# Side-chain preferences of a nanobody designed against a MarR family regulator

The target is an EPS-associated transcriptional regulator of the MarR family from an Omnitrophica bacterium, and the sequence used may represent a single domain. The site examined here brings together helices, strands and loops, and exposes both charged and nonpolar side chains.

Target sequence: MIEQAPREEILHIIRHLEDDPAATQRVLSNRLDISLGKTNYLLKELVKKGFIKVQSFSHNSGKLQKVNYLLTKEGFEERLRLTGYFLKAKEEEYNKMKKDWELLTNSPTQYSSSEVEKKPRRLLRLS

The binder is a 114-residue nanobody, edited in its three complementarity-determining regions (CDR1, CDR2 and CDR3).

Starting sequence: QVQLVESGGGLVQAEGSLRLSCLVSGDISYFLSMGWYRQAPGKQREFVARIRYDGSTSYADSVRGRFTISKDNSKKTLYLQMGSLQPEDTAVYYCRLVSGEIYWGQGTQVTVSS

This is the structural model for those sequences.
């Protein structure tokens, strides 16, 4: 239960609703490449948490019901928090991978016998 | 209470340029996006350009490379710089703001003569 909500998909739904509040669940499902059932679930969770509100209205004839999924102020704040969270997480992942790659590409260099006193070599591969 | 007032429309010859303005009045504590839509006679209103709160932009394919959306926060004004205008760009242009509600301006007419 606790670990299974895909928080990044929440960010993606919110981002699409920013551009197109009138997007249908089918349109969202297709754009995000997730099932219609999962789309419905995530939208219901966003409404329950107060991050979006559902605004319905009818056309002139009264025969068509249209729905807007409007991001609330709380939803916009959550959008900002999620963006910051994933930015930091991806930056840390990138930095770890970059450091690993730099160490791997410098691994063929001769092992330094003076590790205790060694100043870091320049990270440039040419040295 | 948010109001949007477009200006800058008018008659221009093909290949000409025009800049639309959209003045935002009222208190907005946050916004998600601002944009321009247009409606030609007998056609549905269509998306033209959008600028999001983070400054990123999107354009309809039909205006890509010819139109530039921008905003000036100090003047509370959204702009659409339209270049290389063609008769097919003739329409009423509407400003839209999304901030928990959807706000529309009343529109400004752009007419491009050949």
């Amino acid at each position: 239960m606790i670990e299974q909500a895909p928080r990044e998909e929440i960010l993606h739904i919110i981002r699409h609703l920013e551009d197109d509040p009138a997007a249908t669940q089918r349109v969202l499902s297709n754009r995000l490449d997730i099932s219609l059932g999962k789309t419905n679930y995530l939208l219901k969770e966003l409404v329950k948490k107060g991050f979006i509100k559902v605004q319905s209205f009818s056309h002139n004839s009264g025969k068509l019901q249209k729905v807007n999924y409007l991001l609330t102020k709380e939803g916009f704040e959550e959008r900002l928090r999620l963006t910051g969270y994933f930015l930091k997480a991806k930056e840390e992942e990138y930095n770890k991978m970059k450091k690993d790659w730099e160490l791997l590409t410098n691994s063929p260099t001769q092992y330094s016998s003076s590790e205790v006193e060694k100043k870091p070599r320049r990270l440039l591969r040419l040295s | 209470q948010v109001q949007l007032v477009e200006s800058g429309g008018g008659l221009v010859q093909a290949e000409g340029s025009l800049r639309l303005s959209c003045l935002v009045s009222g208190d907005i504590s946050y916004f998600l996006s601002m944009g321009w839509y247009r409606q030609a006679p007998g056609k549905q209103r269509e998306f033209v350009a959008r600028i999001r709160y983070d400054g990123s932009t999107s354009y309809a394919d039909s205006v890509r490379g010819r139109f530039t959306i921008s905003k000036d926060n100090s003047k509370k004004t959204l702009y659409l710089q339209m270049g290389s205008l063609q008769p097919e760009d003739t329409a009423v242009y509407y400003c839209r703001l999304v901030s928990g509600e959807i706000y529309w301006g009343q529109g400004t007419q752009v007419t491009v003569s050949s």

Residues are numbered sequentially along each chain, without an antibody numbering scheme. All structures and binding effects are computed, not measured, and may be mistaken. Each trial modifies the baseline, meaning the best design so far. The first baseline is the starting design, which cannot be placed reliably on the target.

## 1. Ser29→Asn/Leu32→Phe

Provided Ser29→Asn/Leu32→Phe is present, the binder's hold on the target is expected to loosen. Both CDR1 side chains grow, one into an amide and the other into an aromatic ring. Neither design has a dependable pose, so contacts cannot explain the loss, and the edits are dropped.

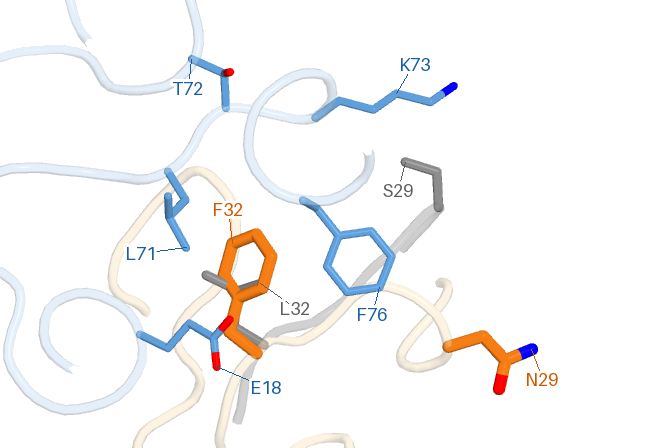
Ser29→Asn/Leu32→Phe near target Leu71, Thr72, Lys73 and Phe76, with old side chains in gray, new ones in orange and target residues in blue. Here and below, any dashes link polar atoms that lie close in one sampled model; the description keeps to bonds found in a majority of the models.

## 2. Tyr53→Ser/Ile102→Lys

For the binder carrying Tyr53→Ser/Ile102→Lys, predicted association is disfavored relative to the baseline. CDR2 loses a ring, and CDR3 trades a hydrocarbon side chain for a charged one. Reduced nonpolar surface may be responsible, although the placement remains uncertain. The starting design stays.

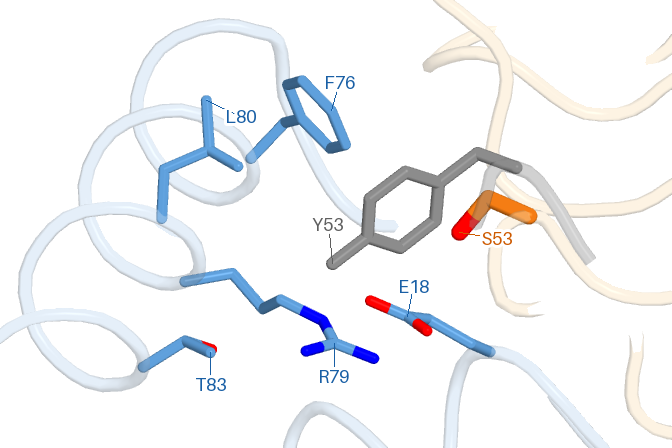
Tyr53→Ser, with target Glu18, Phe76 and Arg79.

## 3. Gly100→Glu/Ile102→Glu

As far as modelled binding goes, Gly100→Glu/Ile102→Glu is detrimental. The edits put two negative charges into CDR3 at the expense of a flexible glycine and a hydrophobic isoleucine. No trustworthy interface emerges to show which change matters, and the pair is discarded.

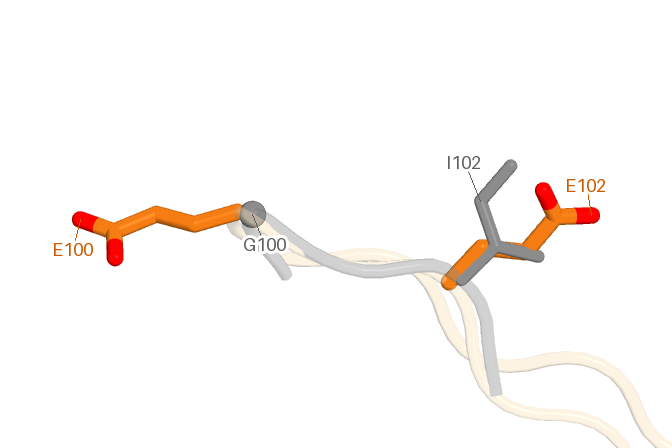
Gly100→Glu/Ile102→Glu, with the old binder overlaid on the new pose and no target residue near enough to draw.

## 4. Tyr53→Leu/Ile102→Thr

Judged against the baseline, the Tyr53→Leu/Ile102→Thr variant's computed hold is looser. Binder position 53 becomes aliphatic, while position 102 becomes smaller and more polar. The contacts are again unresolved, and the baseline stands.

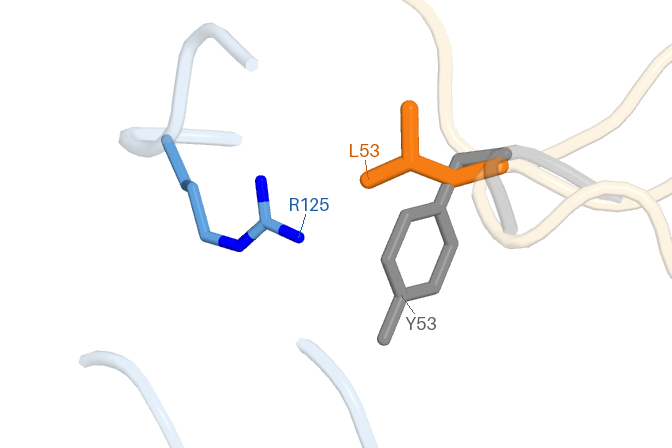
Tyr53→Leu and target Arg125, with the old binder overlaid on the new pose.

## 5. Arg50→Ser/Arg52→Leu

Arg50→Ser/Arg52→Leu is predicted to weaken binding. CDR2 gives up two positive side chains that could pair with acidic target residues, though without a settled pose this explanation is conjecture. Both arginines are kept.

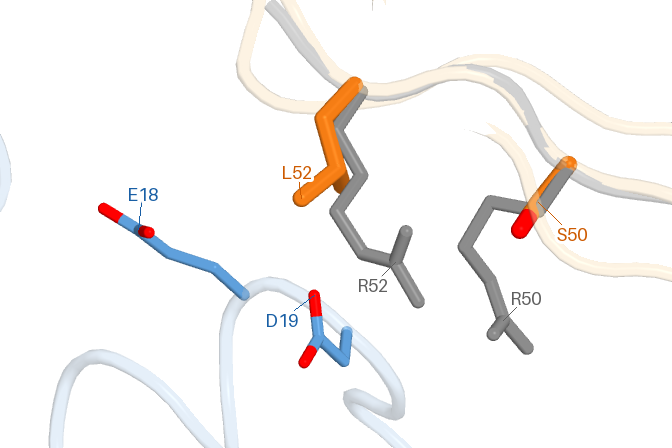
Arg50→Ser/Arg52→Leu near target Glu18 and Asp19, with the old binder overlaid on the new pose.

## 6. Ser33→Trp/Gly100→Glu

Provided Ser33→Trp/Gly100→Glu is present, the binder's hold is expected to tighten. A credible pose appears for the first time. In CDR1, Trp33 hydrogen-bonds to the backbone of target Glu18. In CDR3, Glu100 makes a backbone hydrogen bond with target Lys53, rests against Thr72 and Lys73, and bonds to the Lys73 backbone, although it also lies near the like charge of target Glu74.

Anchoring two loops at once may be what settles the binder. Glu100 also appears in the unfavorable trial 3, so its partner edit matters, and neither change can take sole credit. Both enter the baseline.

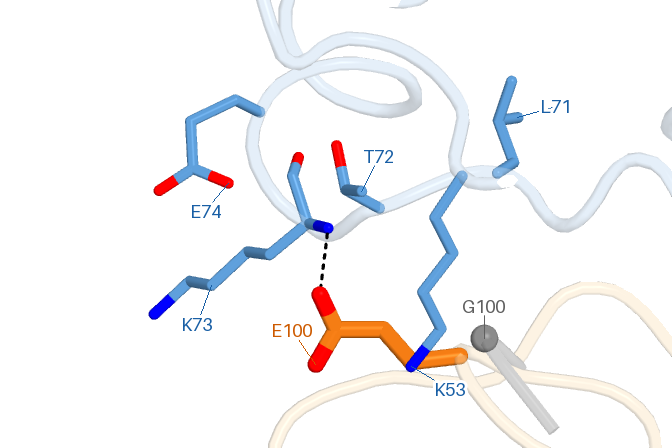
Gly100→Glu, with target Lys53, Thr72, Lys73 and Glu74.

## 7. Asp54→Tyr/Ile102→Leu

For the binder carrying Asp54→Tyr/Ile102→Leu, predicted association is about on par with the baseline. Asp54 in CDR2 has no stable partner, whereas tyrosine reaches target Phe76. Leu102 keeps isoleucine's contact with target Leu70 and adds Pro21 and Asn68, while binder Tyr30 gains a hydrogen bond to the target Lys73 backbone. The extra contacts bring no evident advantage, and the edits are not retained.

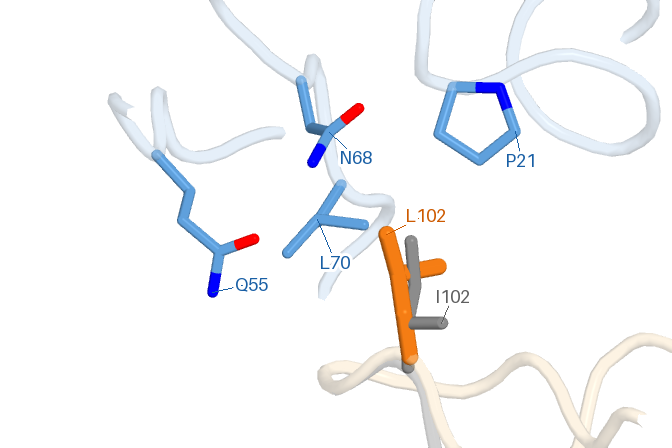
Ile102→Leu, with target Pro21, Gln55, Asn68 and Leu70.

## 8. Tyr30→Gly/Trp33→Tyr

As far as modelled binding goes, Tyr30→Gly/Trp33→Tyr is strongly detrimental. In the baseline, Tyr30 of CDR1 lies against target Thr72, Lys73 and Phe76 and hydrogen-bonds to the backbone of Leu71 and Thr72. Glycine removes that side chain, and Tyr33 may not reproduce tryptophan's bond to target Glu18. The variant has no reliable pose and is rejected.

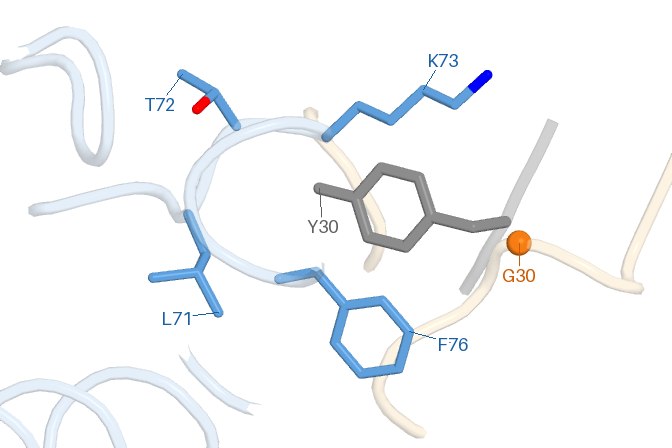
Tyr30→Gly overlaid on the earlier pose, with target Leu71, Thr72, Lys73 and Phe76.

## 9. Tyr30→Asn/Ser99→Tyr

Judged against the baseline, the Tyr30→Asn/Ser99→Tyr variant's predicted hold is much looser. Asparagine can form hydrogen bonds but lacks the ring's broad packing surface. Ser99 in CDR3 only grazes target Leu70 and Leu71, and a tyrosine there might crowd them. Either change could explain why the pose becomes uncertain, and neither is kept.

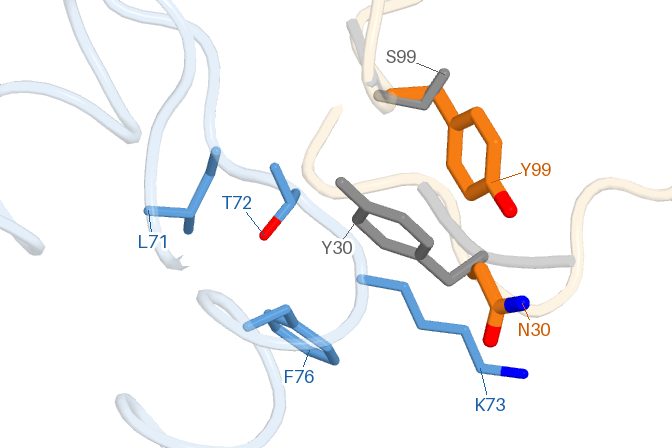
Tyr30→Asn/Ser99→Tyr overlaid on the earlier pose, with target Leu71, Thr72, Lys73 and Phe76.

## 10. Tyr53→Gly/Ile102→Lys

Tyr53→Gly/Ile102→Lys greatly weakens computed binding. Binder Tyr53 normally meets target Phe76, and binder Ile102 meets target Leu70. Removing one side chain and charging the other plausibly disrupts both nonpolar contacts. No well-defined pose survives, and the baseline is unchanged.

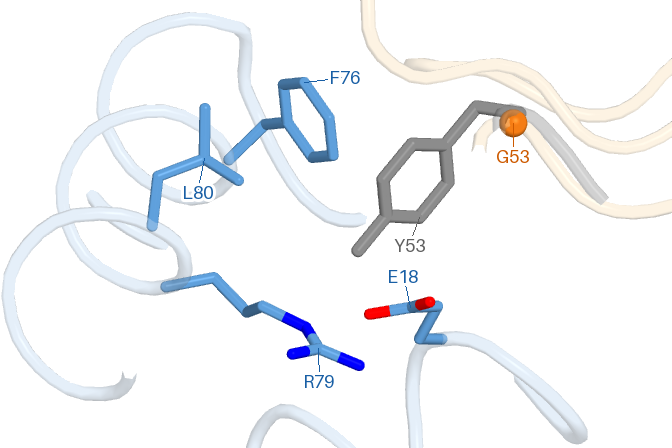
Tyr53→Gly overlaid on the earlier pose, with target Glu18, Phe76, Arg79 and Leu80.

## 11. Tyr30→Gln/Glu100→Leu

With Tyr30→Gln/Glu100→Leu present, the binder's hold is expected to loosen sharply. Both original residues engage target Thr72 and Lys73. Glutamine offers no aromatic face and leucine no side-chain hydrogen bonds, so this patch probably loses support from both loops. The variant cannot be placed dependably and is set aside.

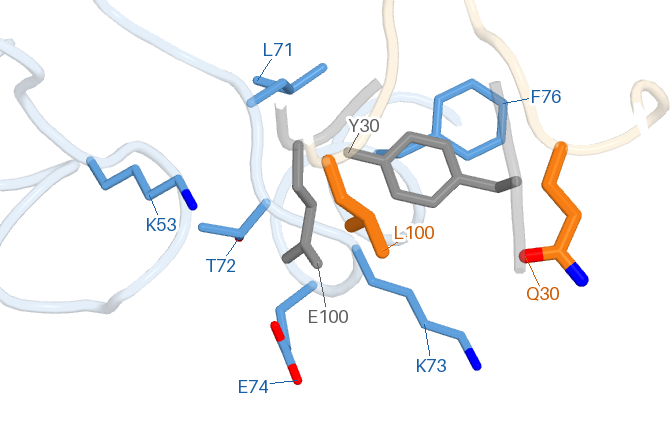
Tyr30→Gln/Glu100→Leu overlaid on the earlier pose, with target Lys53, Thr72, Lys73 and Phe76.

## 12. Tyr53→Asn/Asp54→Tyr

For the binder carrying Tyr53→Asn/Asp54→Tyr, predicted association is strongly favored over the baseline. Asn53 preserves the contact with target Phe76. Unlike the unengaged aspartate, Tyr54 packs against target Glu18 and Phe76 and hydrogen-bonds to Glu18 and Arg79, a mixed surface that suits a ring bearing a hydroxyl. The gain comes despite lost salt bridges from binder Arg50 to target Asp19 and from binder Glu101 to target Lys53.

In trial 7, Tyr54 sits beside Tyr53 and makes neither hydrogen bond, which suggests that the smaller neighbor lets it settle into place. Both edits are carried forward.

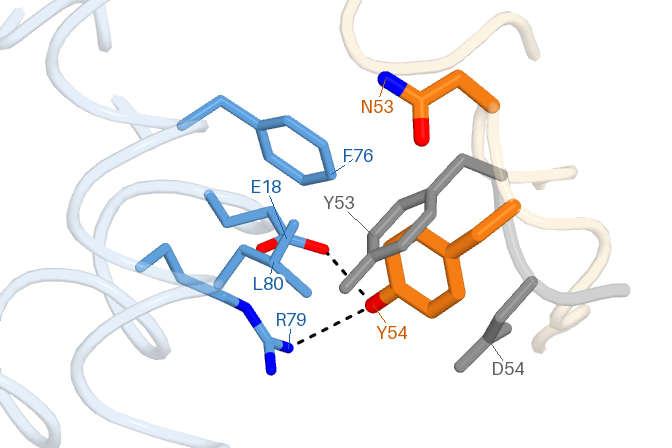
Tyr53→Asn/Asp54→Tyr, with target Glu18, Phe76, Arg79 and Leu80.

## 13. Asn53→Tyr/Tyr54→Asn

As far as computed binding goes, Asn53→Tyr/Tyr54→Asn is highly detrimental. Tyr53 still touches target Phe76, but Asn54 makes no lasting contact. Elsewhere, binder Arg50 regains its salt bridge to target Asp19, binder Trp33 contacts the same aspartate, and binder Tyr30 bonds to the target Lys73 backbone, yet these fail to compensate. Since composition is unchanged, the ring's position appears decisive. The swap is rejected.

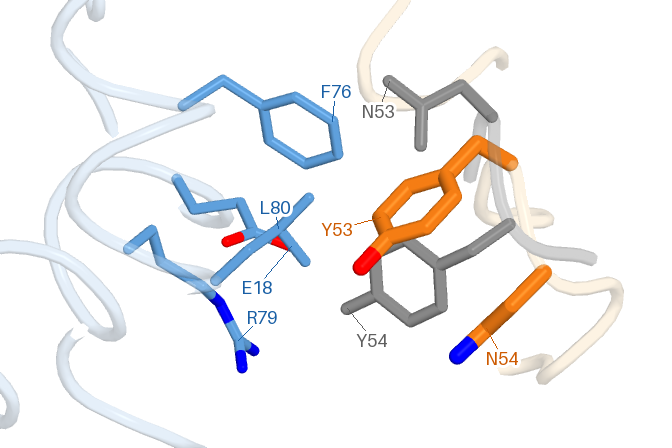
Asn53→Tyr/Tyr54→Asn, with target Glu18, Phe76, Arg79 and Leu80.

## 14. Asn53→Val/Glu101→Asp

Judged against the baseline, the Asn53→Val/Glu101→Asp variant's modelled hold is looser. Valine maintains the packing against target Phe76. In CDR3, Glu101 only brushes target Leu70, whereas the shorter aspartate hydrogen-bonds to target Gln55. These contacts do not account for the decline, and the baseline stays.

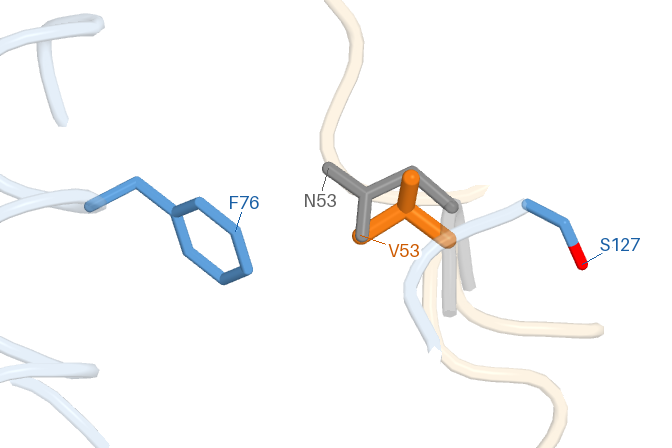
Asn53→Val, with target Phe76 and Ser127.

## 15. Tyr54→Asn/Ile102→Gly

Tyr54→Asn/Ile102→Gly is predicted to weaken binding severely. The edits remove the ring that engages target Glu18, Phe76 and Arg79, along with the side chain lying against target Asn68 and Leu70. Stripping two separate patches probably explains the loss of a reliable pose. Neither edit is adopted.

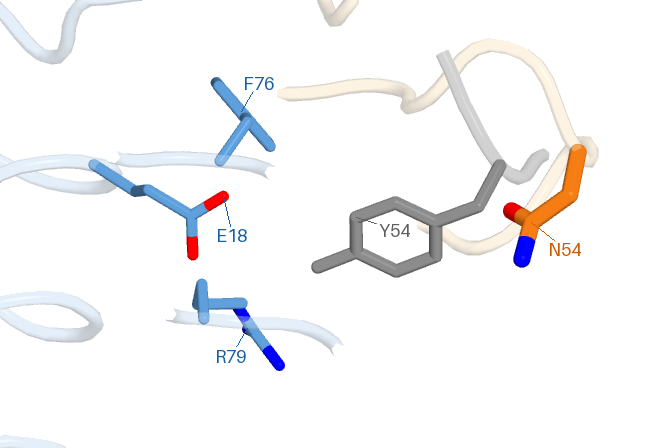
Tyr54→Asn, with target Glu18, Phe76 and Arg79.

## 16. Tyr30→Phe/Ser58→Asp

Provided Tyr30→Phe/Ser58→Asp is present, the binder's hold is expected to tighten. Phe30 loses tyrosine's hydrogen bonds to the target backbone but still lies against Thr72, Lys73 and Phe76, suggesting that the ring matters more than the hydroxyl. Ser58 in CDR2 has no consistent contact, and its replacement puts a negative charge near target Asp19, which would ordinarily be unfavorable. The contacts thus leave the improvement unexplained. Both edits are kept.

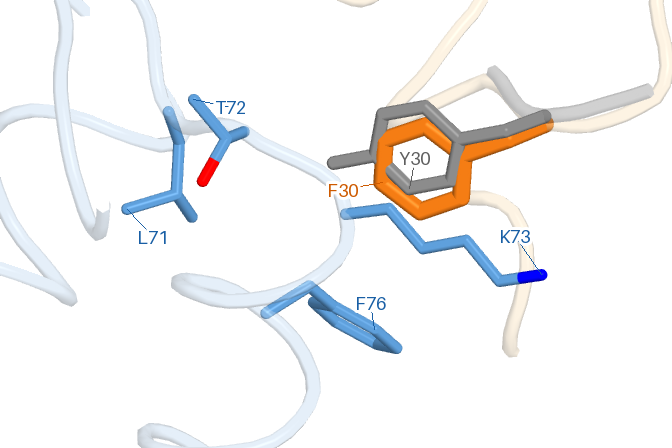
Tyr30→Phe, with target Leu71, Thr72, Lys73 and Phe76.

## The final design and the target's preferences

The best design is that of trial 16, which carries Tyr30→Phe/Ser33→Trp/Tyr53→Asn/Asp54→Tyr/Ser58→Asp/Gly100→Glu. It is predicted to bind far better than the starting design, through a confidently modelled interface.

Final sequence: QVQLVESGGGLVQAEGSLRLSCLVSGDISFFLWMGWYRQAPGKQREFVARIRNYGSTDYADSVRGRFTISKDNSKKTLYLQMGSLQPEDTAVYYCRLVSEEIYWGQGTQVTVSS

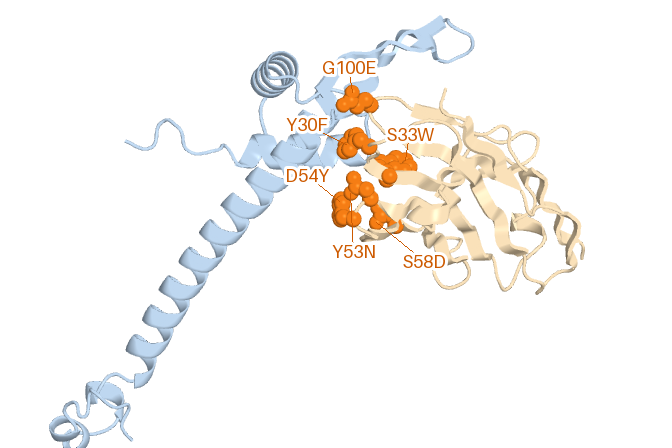
The final complex, with the target in pale blue, the binder in pale orange and side chains that differ from the start as orange spheres.

The predictions favor a binder that surrounds target Phe76. An aromatic ring at binder position 30, leucine at 32, a compact asparagine at 53 and tyrosine at 54 all meet it, and the tyrosine also bonds to target Glu18 and Arg79. The target's acidic Glu18 and Asp19 are matched by hydrogen-bond donors and positive charge: binder Trp33 and Arg50 bond to their backbone, and binder Arg52 forms a salt bridge with Asp19. In CDR3, the favored arrangement has glutamate at 100, salt-bridged to target Lys53, and a branched hydrophobic residue at 102, against target Pro21 and Leu70.

Because every trial pairs two edits, preferences at single positions remain inferences. Within that limit, the predictions argue against losing the ring at binder position 30, moving the tyrosine from 54 to 53, removing both Arg50 and Arg52, or placing glycine or a polar or charged side chain at 102.